# Recognizing a hydrophobic patch with an acidic rim on a histidine phosphotransferase

A surface that sets nonpolar side chains beside carboxylates poses two chemical problems at once. Covering the nonpolar groups releases water favorably, but covering a charge is costly unless a partner replaces the water it loses. The target here, a histidine phosphotransferase from Sphingobacteriaceae, presents such a surface to an antibody Fv.

The target sequence, possibly one domain of the protein: MREKDVTIDLSYLQDLASDNKDFMVEMIDVFLLQTPNYLAVLEEGVVSKNFKTIADASHKIKPTLTFMGVASAKETITEMESWARKEENYEGILNDFNSLKEVFKTIYVKLEEKKSEFLAND

The starting Fv: VH: QVQLVQSGAEVKKPGASVKVSCKASGYTFTDYQLHWVRQAPGQGLEWMGRIRPKDGTAKYAPRLQDRVTMTRDTSTSTVYMELSSLRSEDTAVYYCARIEFSKSSSGPINDYWGQGTTVTVSS VL: DVVMTQSPLSLPVTLGQPASISCKSSQSIDSPFRNKLRNWFQQRPGQSPRRLIYKMSKRDSGVPDRFSGSGSGTDFTLKISRVEAEDVGVYYCMQSLDILYTFGQGTRLEIK

The predicted pose of the binder on its target:
Amino acid sequence: MREKDVTIDLSYLQDLASDNKDFMVEMIDVFLLQTPNYLAVLEEGVVSKNFKTIADASHKIKPTLTFMGVASAKETITEMESWARKEENYEGILNDFNSLKEVFKTIYVKLEEKKSEFLAND
Amino acid sequence: QVQLVQSGAEVKKPGASVKVSCKASGYTFTDYQLHWVRQAPGQGLEWMGRIRPKDGTAKYAPRLQDRVTMTRDTSTSTVYMELSSLRSEDTAVYYCARIEFSKSSSGPINDYWGQGTTVTVSS
Amino acid sequence: DVVMTQSPLSLPVTLGQPASISCKSSQSIDSPFRNKLRNWFQQRPGQSPRRLIYKMSKRDSGVPDRFSGSGSGTDFTLKISRVEAEDVGVYYCMQSLDILYTFGQGTRLEIK
Repeated sequence: MREKDVTIDLSYLQDLASDNKDFMVEMIDVFLLQTPNYLAVLEEGVVSKNFKTIADASHKIKPTLTFMGVASAKETITEMESWARKEENYEGILNDFNSLKEVFKTIYVKLEEKKSEFLAND
Repeated sequence: QVQLVQSGAEVKKPGASVKVSCKASGYTFTDYQLHWVRQAPGQGLEWMGRIRPKDGTAKYAPRLQDRVTMTRDTSTSTVYMELSSLRSEDTAVYYCARIEFSKSSSGPINDYWGQGTTVTVSS
Repeated sequence: DVVMTQSPLSLPVTLGQPASISCKSSQSIDSPFRNKLRNWFQQRPGQSPRRLIYKMSKRDSGVPDRFSGSGSGTDFTLKISRVEAEDVGVYYCMQSLDILYTFGQGTRLEIK
């Protein structure tokens, strides 16, 4: 997955929030605050080759990506969780993790931009 | 002040359809989604779905999605809920509601409910 | 699908005493968003429902401070610190998940 190909589709969040921009900003803030912590735990699991930690952290990241509509990153994290649950394919997990770290940098930037747009409008 | 005023009571036979209206006033109709919730006699609340008046898109409860249709008319600030292939268990009070999730520029967070529309399905 | 289970279903309470109603989701939700999606509604006899609590613990406008909400994991709780006569009615928990709203089956609060 390439960083510049990351798309964010907030339609799920818009539906959930009944198009309430303040609620959408609040949910984006939850993502921006919590997801880096989950990603740090995932990194720890990957470095230590701890499949249980990888699986559990991947599981916690997955709903945050659903709420923010990042389908490609969700596919990647789902794949990592599946391999970790089966305790297989560490090399694939490591490659996916390294790709995901770069993708999250782009996700954070795009979500900050969306948040600023919501706060500037109306 | 926000008001949701619903159409009057209906008596229907099994197999028929019913269309309930909910006219909104006191706010910008296209800025807020409207939900439909029903309550059978002596029973709890059941969410039926919601409609976005801005573009007319709707999301329905899976149990009802084959029989329910929600539409709106922006010129009259009215939403409609139509339930087809009626059964006796569809006998209920049907509510429309505007439910806020966060404080916004509009002031206090409140939900607003219509007065309810009794639909009776009997042979 | 998600099922919301309330306990108790019937709650007779002496005036001035506390009351507590719990709601349990059928799915274990370990999501940072769950607190934002949990609500409590009240329906007084003969009236339309009204929301009391949103985002698990925030009171809606005009709701007395004797009502409070809390929770963790699959469970969340509505408490009334001192029950008053006007509190008679049915209380529903509600959770929005996957753009679906799910109500609990209701708890009937009565003065004994």

All structures and outcomes here are computed, and none has been checked by experiment. Binder residues carry H: for the heavy chain or L: for the light chain, while target residues have no prefix. Numbering runs sequentially along each chain and follows no antibody scheme.

The site is mostly helical. CDR-L1 covers a nonpolar patch that includes M27, V30, F31, F67 and M68. Along the rim, heavy-chain arginines meet D15 and D19, and light-chain lysines meet E26. Each round makes substitutions in the incumbent, the best design so far, and is judged against it.

## The nonpolar patch and its polar border

Round 1 introduces L:F33V + L:I99E. The ring of L:F33 lies among M27, V30, F31, T64, F67 and M68, and L:I99, in CDR-L3, rests on Y12 and D15. Predicted affinity decreases, and the starting design stays. The variant cannot be placed reliably on the target, so its contacts are unknown. Valine may underfill the patch and glutamate may repel D15, but the two effects cannot be separated.

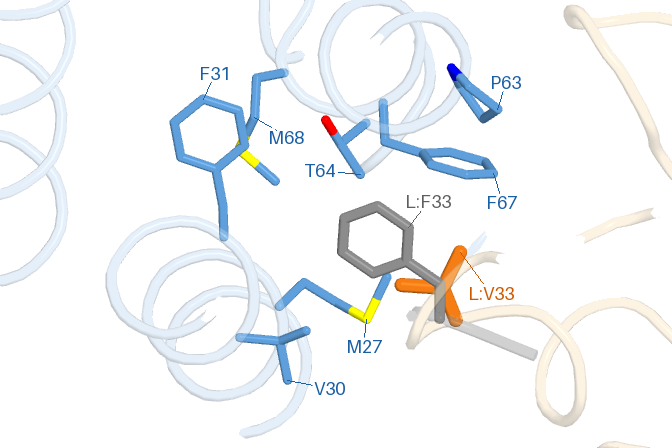
L:F33V is shown beside M27, F31, F67 and M68, with the old side chain gray, the new one orange and target residues blue. Dashes in these pictures mark polar contacts in a single prediction; only those that persist from model to model count as bonds in the text.

Round 2 tries H:R52K in CDR-H2, where arginine forms salt bridges with D15 and D19 and also lies against D19. Predicted affinity is essentially unchanged, so arginine remains. Lysine gives up the packing but keeps both salt bridges, which suggests that the positive charge matters more here than the shape of the group carrying it.

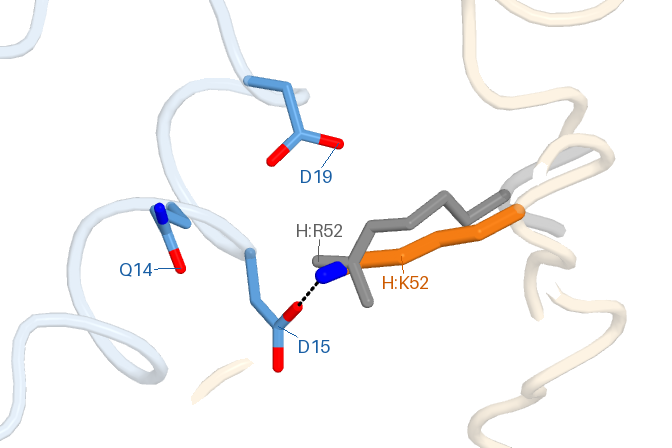
H:R52K is shown with Q14, D15 and D19.

In round 3, L:P32T replaces a CDR-L1 proline that touches V30, Q34, Y38 and T64. Predicted affinity holds about level, and the substitution is not adopted. Threonine reaches only V30, so the contacts alone do not explain the tolerance. A small, uncharged side chain may be enough.

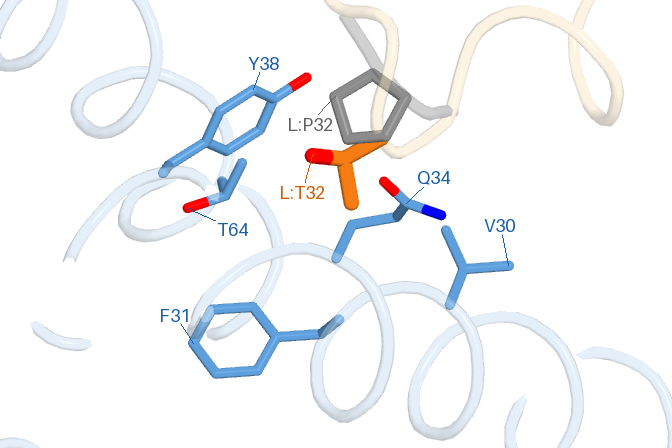
L:P32T is shown among V30, Q34, Y38 and T64.

Round 4 makes H:S102Q in CDR-H3, at a serine that rests on F23. There is no appreciable change in predicted affinity, and serine stays. Glutamine leaves F23, lies against D22 and forms a backbone hydrogen bond with N20, apparently an even exchange.

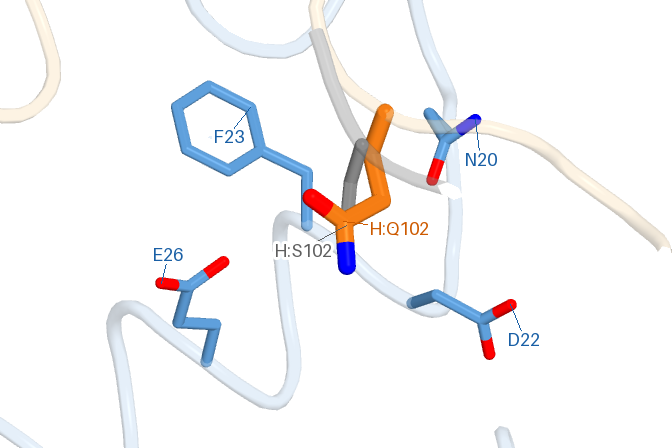
H:S102Q is shown with N20, D22 and F23.

## The light chain against L16 and F23

Round 5 combines L:I29D + L:I99L. L:I29, in CDR-L1, has no persistent contact with the target, whereas L:I99 touches Y12 and D15. Predicted affinity increases, and this variant becomes the incumbent. L:D29 also stays clear of the target, while L:L99 keeps both neighbors and adds L16. Leucine branches farther from the backbone than isoleucine, which plausibly extends its nonpolar contact, although an indirect contribution from the aspartate cannot be excluded.

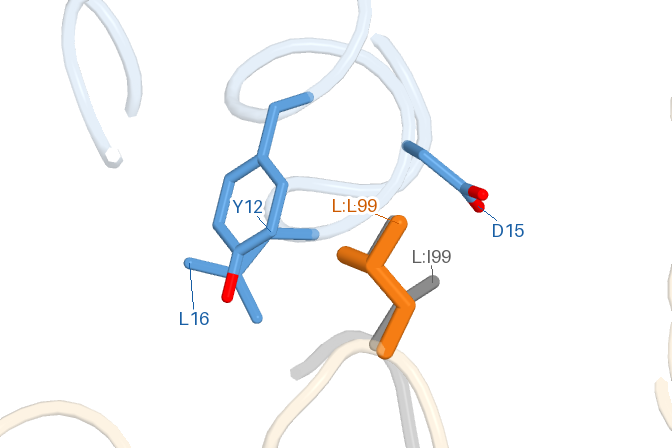
L:I99L is shown with Y12, D15 and L16.

Round 6 brings H:K103H + L:K36L. H:K103, in CDR-H3, has no stable partner on the target. L:K36, in CDR-L1, lies along F23, E26 and M27 and forms a salt bridge with E26. The pair increases predicted affinity and is carried forward.

Histidine only grazes D22. Leucine preserves the packing without the salt bridge, and L:K55 of CDR-L2 now presses against E26. Position L:36 may serve mainly as a nonpolar cover, with L:K55 sufficient to balance the carboxylate, but neither substitution is tested alone.

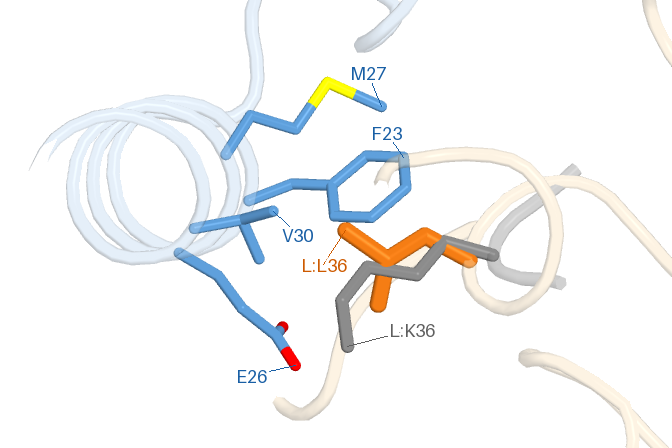
L:K36L is shown against F23, E26, M27 and V30.

## The heavy chain along the acidic rim

Round 7 tests H:R50Y + H:S102T. H:R50, in CDR-H2, forms a salt bridge with D15, and H:S102 touches F23. Predicted affinity decreases sharply, and the incumbent stands. Tyrosine scarcely reaches D15, while threonine keeps the F23 contact. H:R52 picks up a salt bridge to D15, but H:F101 loses its packing on F23 and L:L37 parts from F67. Removing a positive charge from the rim is a likely cause, though the branched threonine could also disturb CDR-H3.

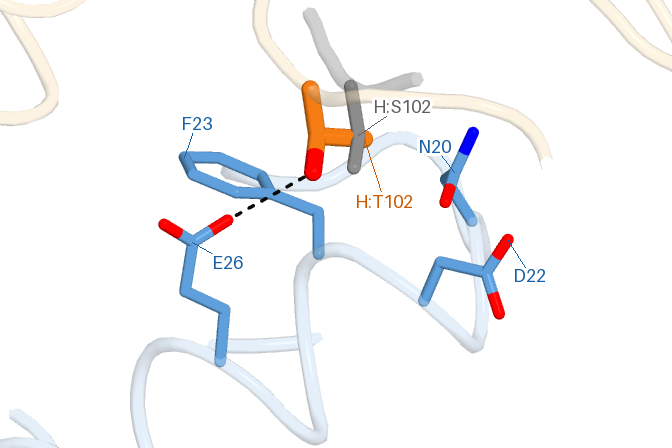
H:S102T is shown with N20, D22, F23 and E26.

Round 8 pairs H:Q33N + L:S31G. In the incumbent, H:Q33 of CDR-H1 rests on S18, and L:S31 of CDR-L1 on P63. The result is a decrease in predicted affinity, and neither is kept. Asparagine forms a hydrogen bond with S18, and glycine merely brushes Y38. Backbone hydrogen bonds appear between CDR-L3 and Y12, while L:K55 loses its packing on E26. Both replacements are smaller, so reduced surface contact may be responsible, and glycine may also loosen its loop.

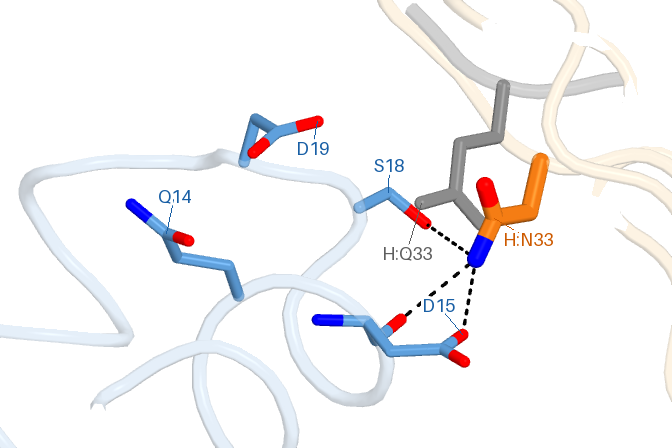
H:Q33N is shown near D15, S18 and D19.

Round 9 changes the same glutamine, still resting on S18, through H:Q33Y alone. Predicted affinity increases, and tyrosine enters the incumbent. It keeps the S18 contact and forms a hydrogen bond with D15, although L:L36 no longer lies against M27, nor L:K55 against E26. The rigid ring probably suits this spot because it can cover the target's loop while presenting a hydroxyl to the aspartate.

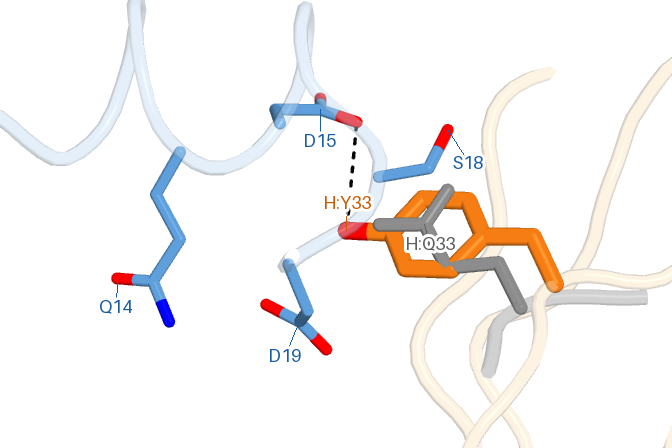
H:Q33Y is shown near D15, S18 and D19.

Round 10 applies H:S102V + H:H103K. Both existing residues now make backbone hydrogen bonds with N20, and the serine also touches F23. Predicted affinity decreases, leaving the incumbent in place. Valine lies against N20 and F23, lysine finds no lasting partner, and both hydrogen bonds disappear. The new side chains may shift CDR-H3 away from the conformation that pairs with N20.

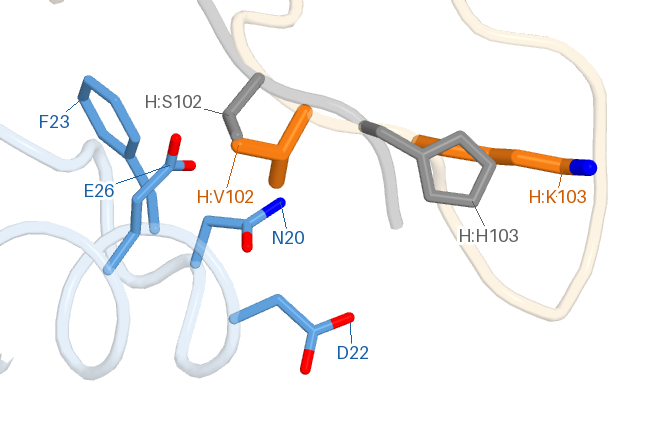
H:S102V + H:H103K are shown with N20, D22, F23 and E26.

## CDR-L1 on the helical face

Round 11 introduces L:L37I + L:Y101F. L:L37, in CDR-L1, spans L16 and F67, while L:Y101, in CDR-L3, lightly touches L16 and S18. A large decrease in predicted affinity follows, and the pair is discarded. Neither new residue holds a contact with the target, and hydrogen bonds gained elsewhere, to E26 and Y12, do not compensate. Isoleucine may lack the shape to bridge L16 and F67, though loss of the tyrosine hydroxyl could also matter.

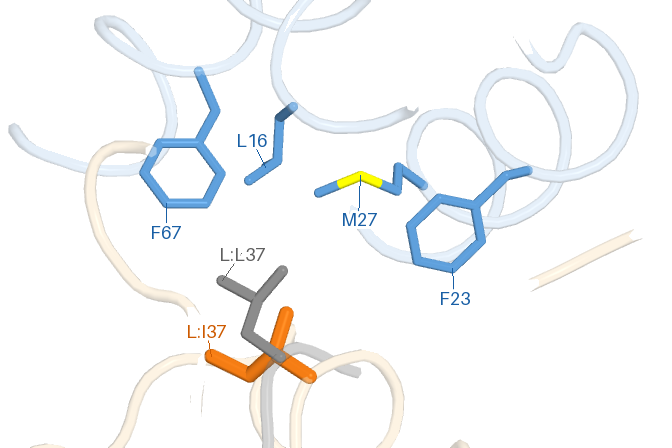
L:L37I is shown with L16, F23, M27 and F67.

Round 12 makes H:Y33Q + L:P32E. The tyrosine bonds to D15 and covers S18, and the proline sits among V30, Q34, Y38 and T64. Predicted affinity decreases steeply, so both original residues stay. Glutamine still touches S18 and here also forms hydrogen bonds with D15, so that interaction is not unique to tyrosine. Glutamate retains only Q34, and H:S102 loses its backbone bond to N20. Either substitution could contribute to the loss.

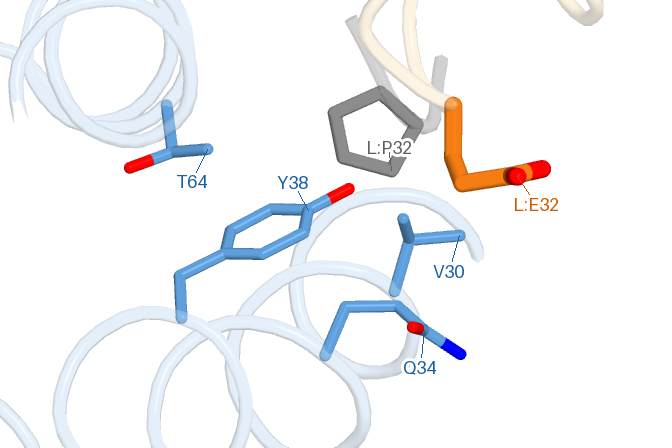
L:P32E, from round 12, is shown with V30, Q34, Y38 and T64.

Round 13 isolates L:P32E, replacing the same proline among the same neighbors. Again predicted affinity decreases greatly, and the incumbent is retained. Glutamate touches only Q34, and the bond from H:S102 to N20 is lost once more. This substitution is therefore sufficient for a large loss. Since threonine sheds contacts here without penalty in round 3, the likelier problem is a longer, charged side chain at the edge of the nonpolar patch.

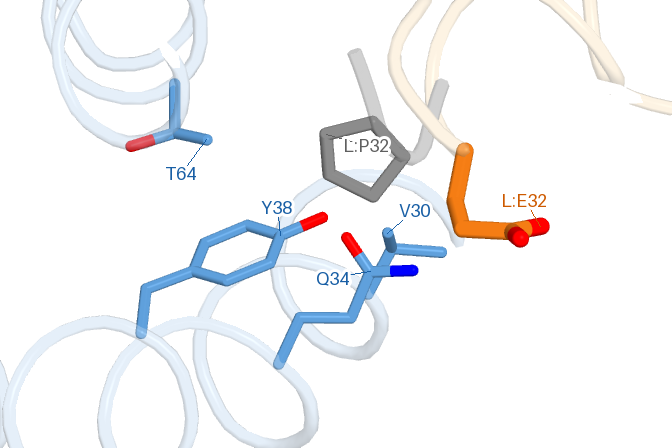
L:P32E, from round 13, is shown with V30, Q34, Y38 and T64.

Round 14 combines H:F101Y + L:P32E. H:F101, in CDR-H3, only skims S18 and F23 in the incumbent, and the proline keeps its usual neighbors. Predicted affinity decreases, though less severely, and the variant is set aside. Tyrosine settles against F23, while glutamate hardly reaches V30 and Q34. L:D30 gains a salt bridge with K60, and L:L36 and L:L37 add contacts with M27 and F23, respectively. Comparison with round 13 suggests that H:F101Y offsets part of the glutamate's cost, but its value alongside proline is untested.

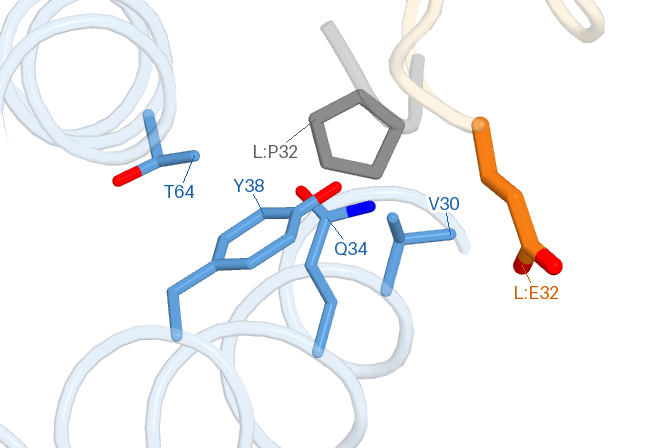
L:P32E, from round 14, is shown with V30, Q34, Y38 and T64.

## The interface as a whole

The best design overall is the incumbent from round 9, carrying H:Q33Y + H:K103H + L:I29D + L:K36L + L:I99L. Its predicted affinity is far above that of the starting Fv, and its interface is modelled with confidence.

Its sequence: VH: QVQLVQSGAEVKKPGASVKVSCKASGYTFTDYYLHWVRQAPGQGLEWMGRIRPKDGTAKYAPRLQDRVTMTRDTSTSTVYMELSSLRSEDTAVYYCARIEFSHSSSGPINDYWGQGTTVTVSS VL: DVVMTQSPLSLPVTLGQPASISCKSSQSDDSPFRNLLRNWFQQRPGQSPRRLIYKMSKRDSGVPDRFSGSGSGTDFTLKISRVEAEDVGVYYCMQSLDLLYTFGQGTRLEIK

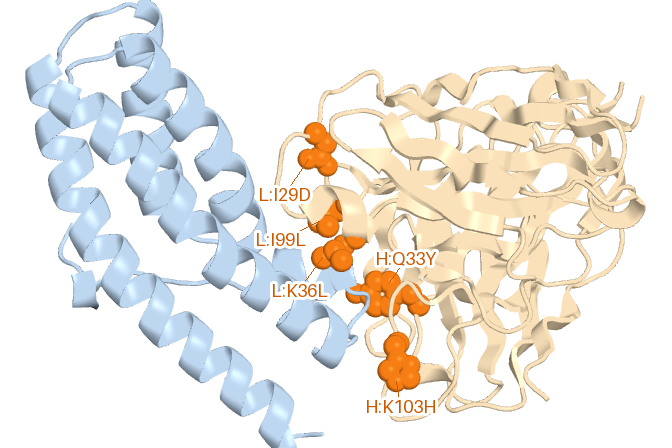
The final complex is shown with the target pale blue, the binder pale orange and the side chains that differ from the start as orange spheres.

Over the nonpolar surface, the predictions favor a closely fitted light chain. They favor an aromatic ring at L:33 in the patch around F31 and F67, and a small, uncharged residue at L:32. Leucines are preferred at L:36 against F23, at L:37 across L16 and F67, and at L:99 against Y12 and L16. Except at L:32, these preferences are inferred from paired substitutions.

Along the rim, they favor positive charges at H:50 and H:52 facing D15 and D19, with arginine or lysine acceptable at H:52, and a lysine retained at L:55 for E26. Tyrosine at H:33 serves both D15 and S18, while serine and histidine at H:102 and H:103 support backbone hydrogen bonds with N20.

The predictions most clearly disfavor glutamate at L:32. On the less direct evidence of pairs, they also advise against shrinking L:F33, placing an acid at L:99, removing the charge at H:50, or treating leucine and isoleucine as interchangeable.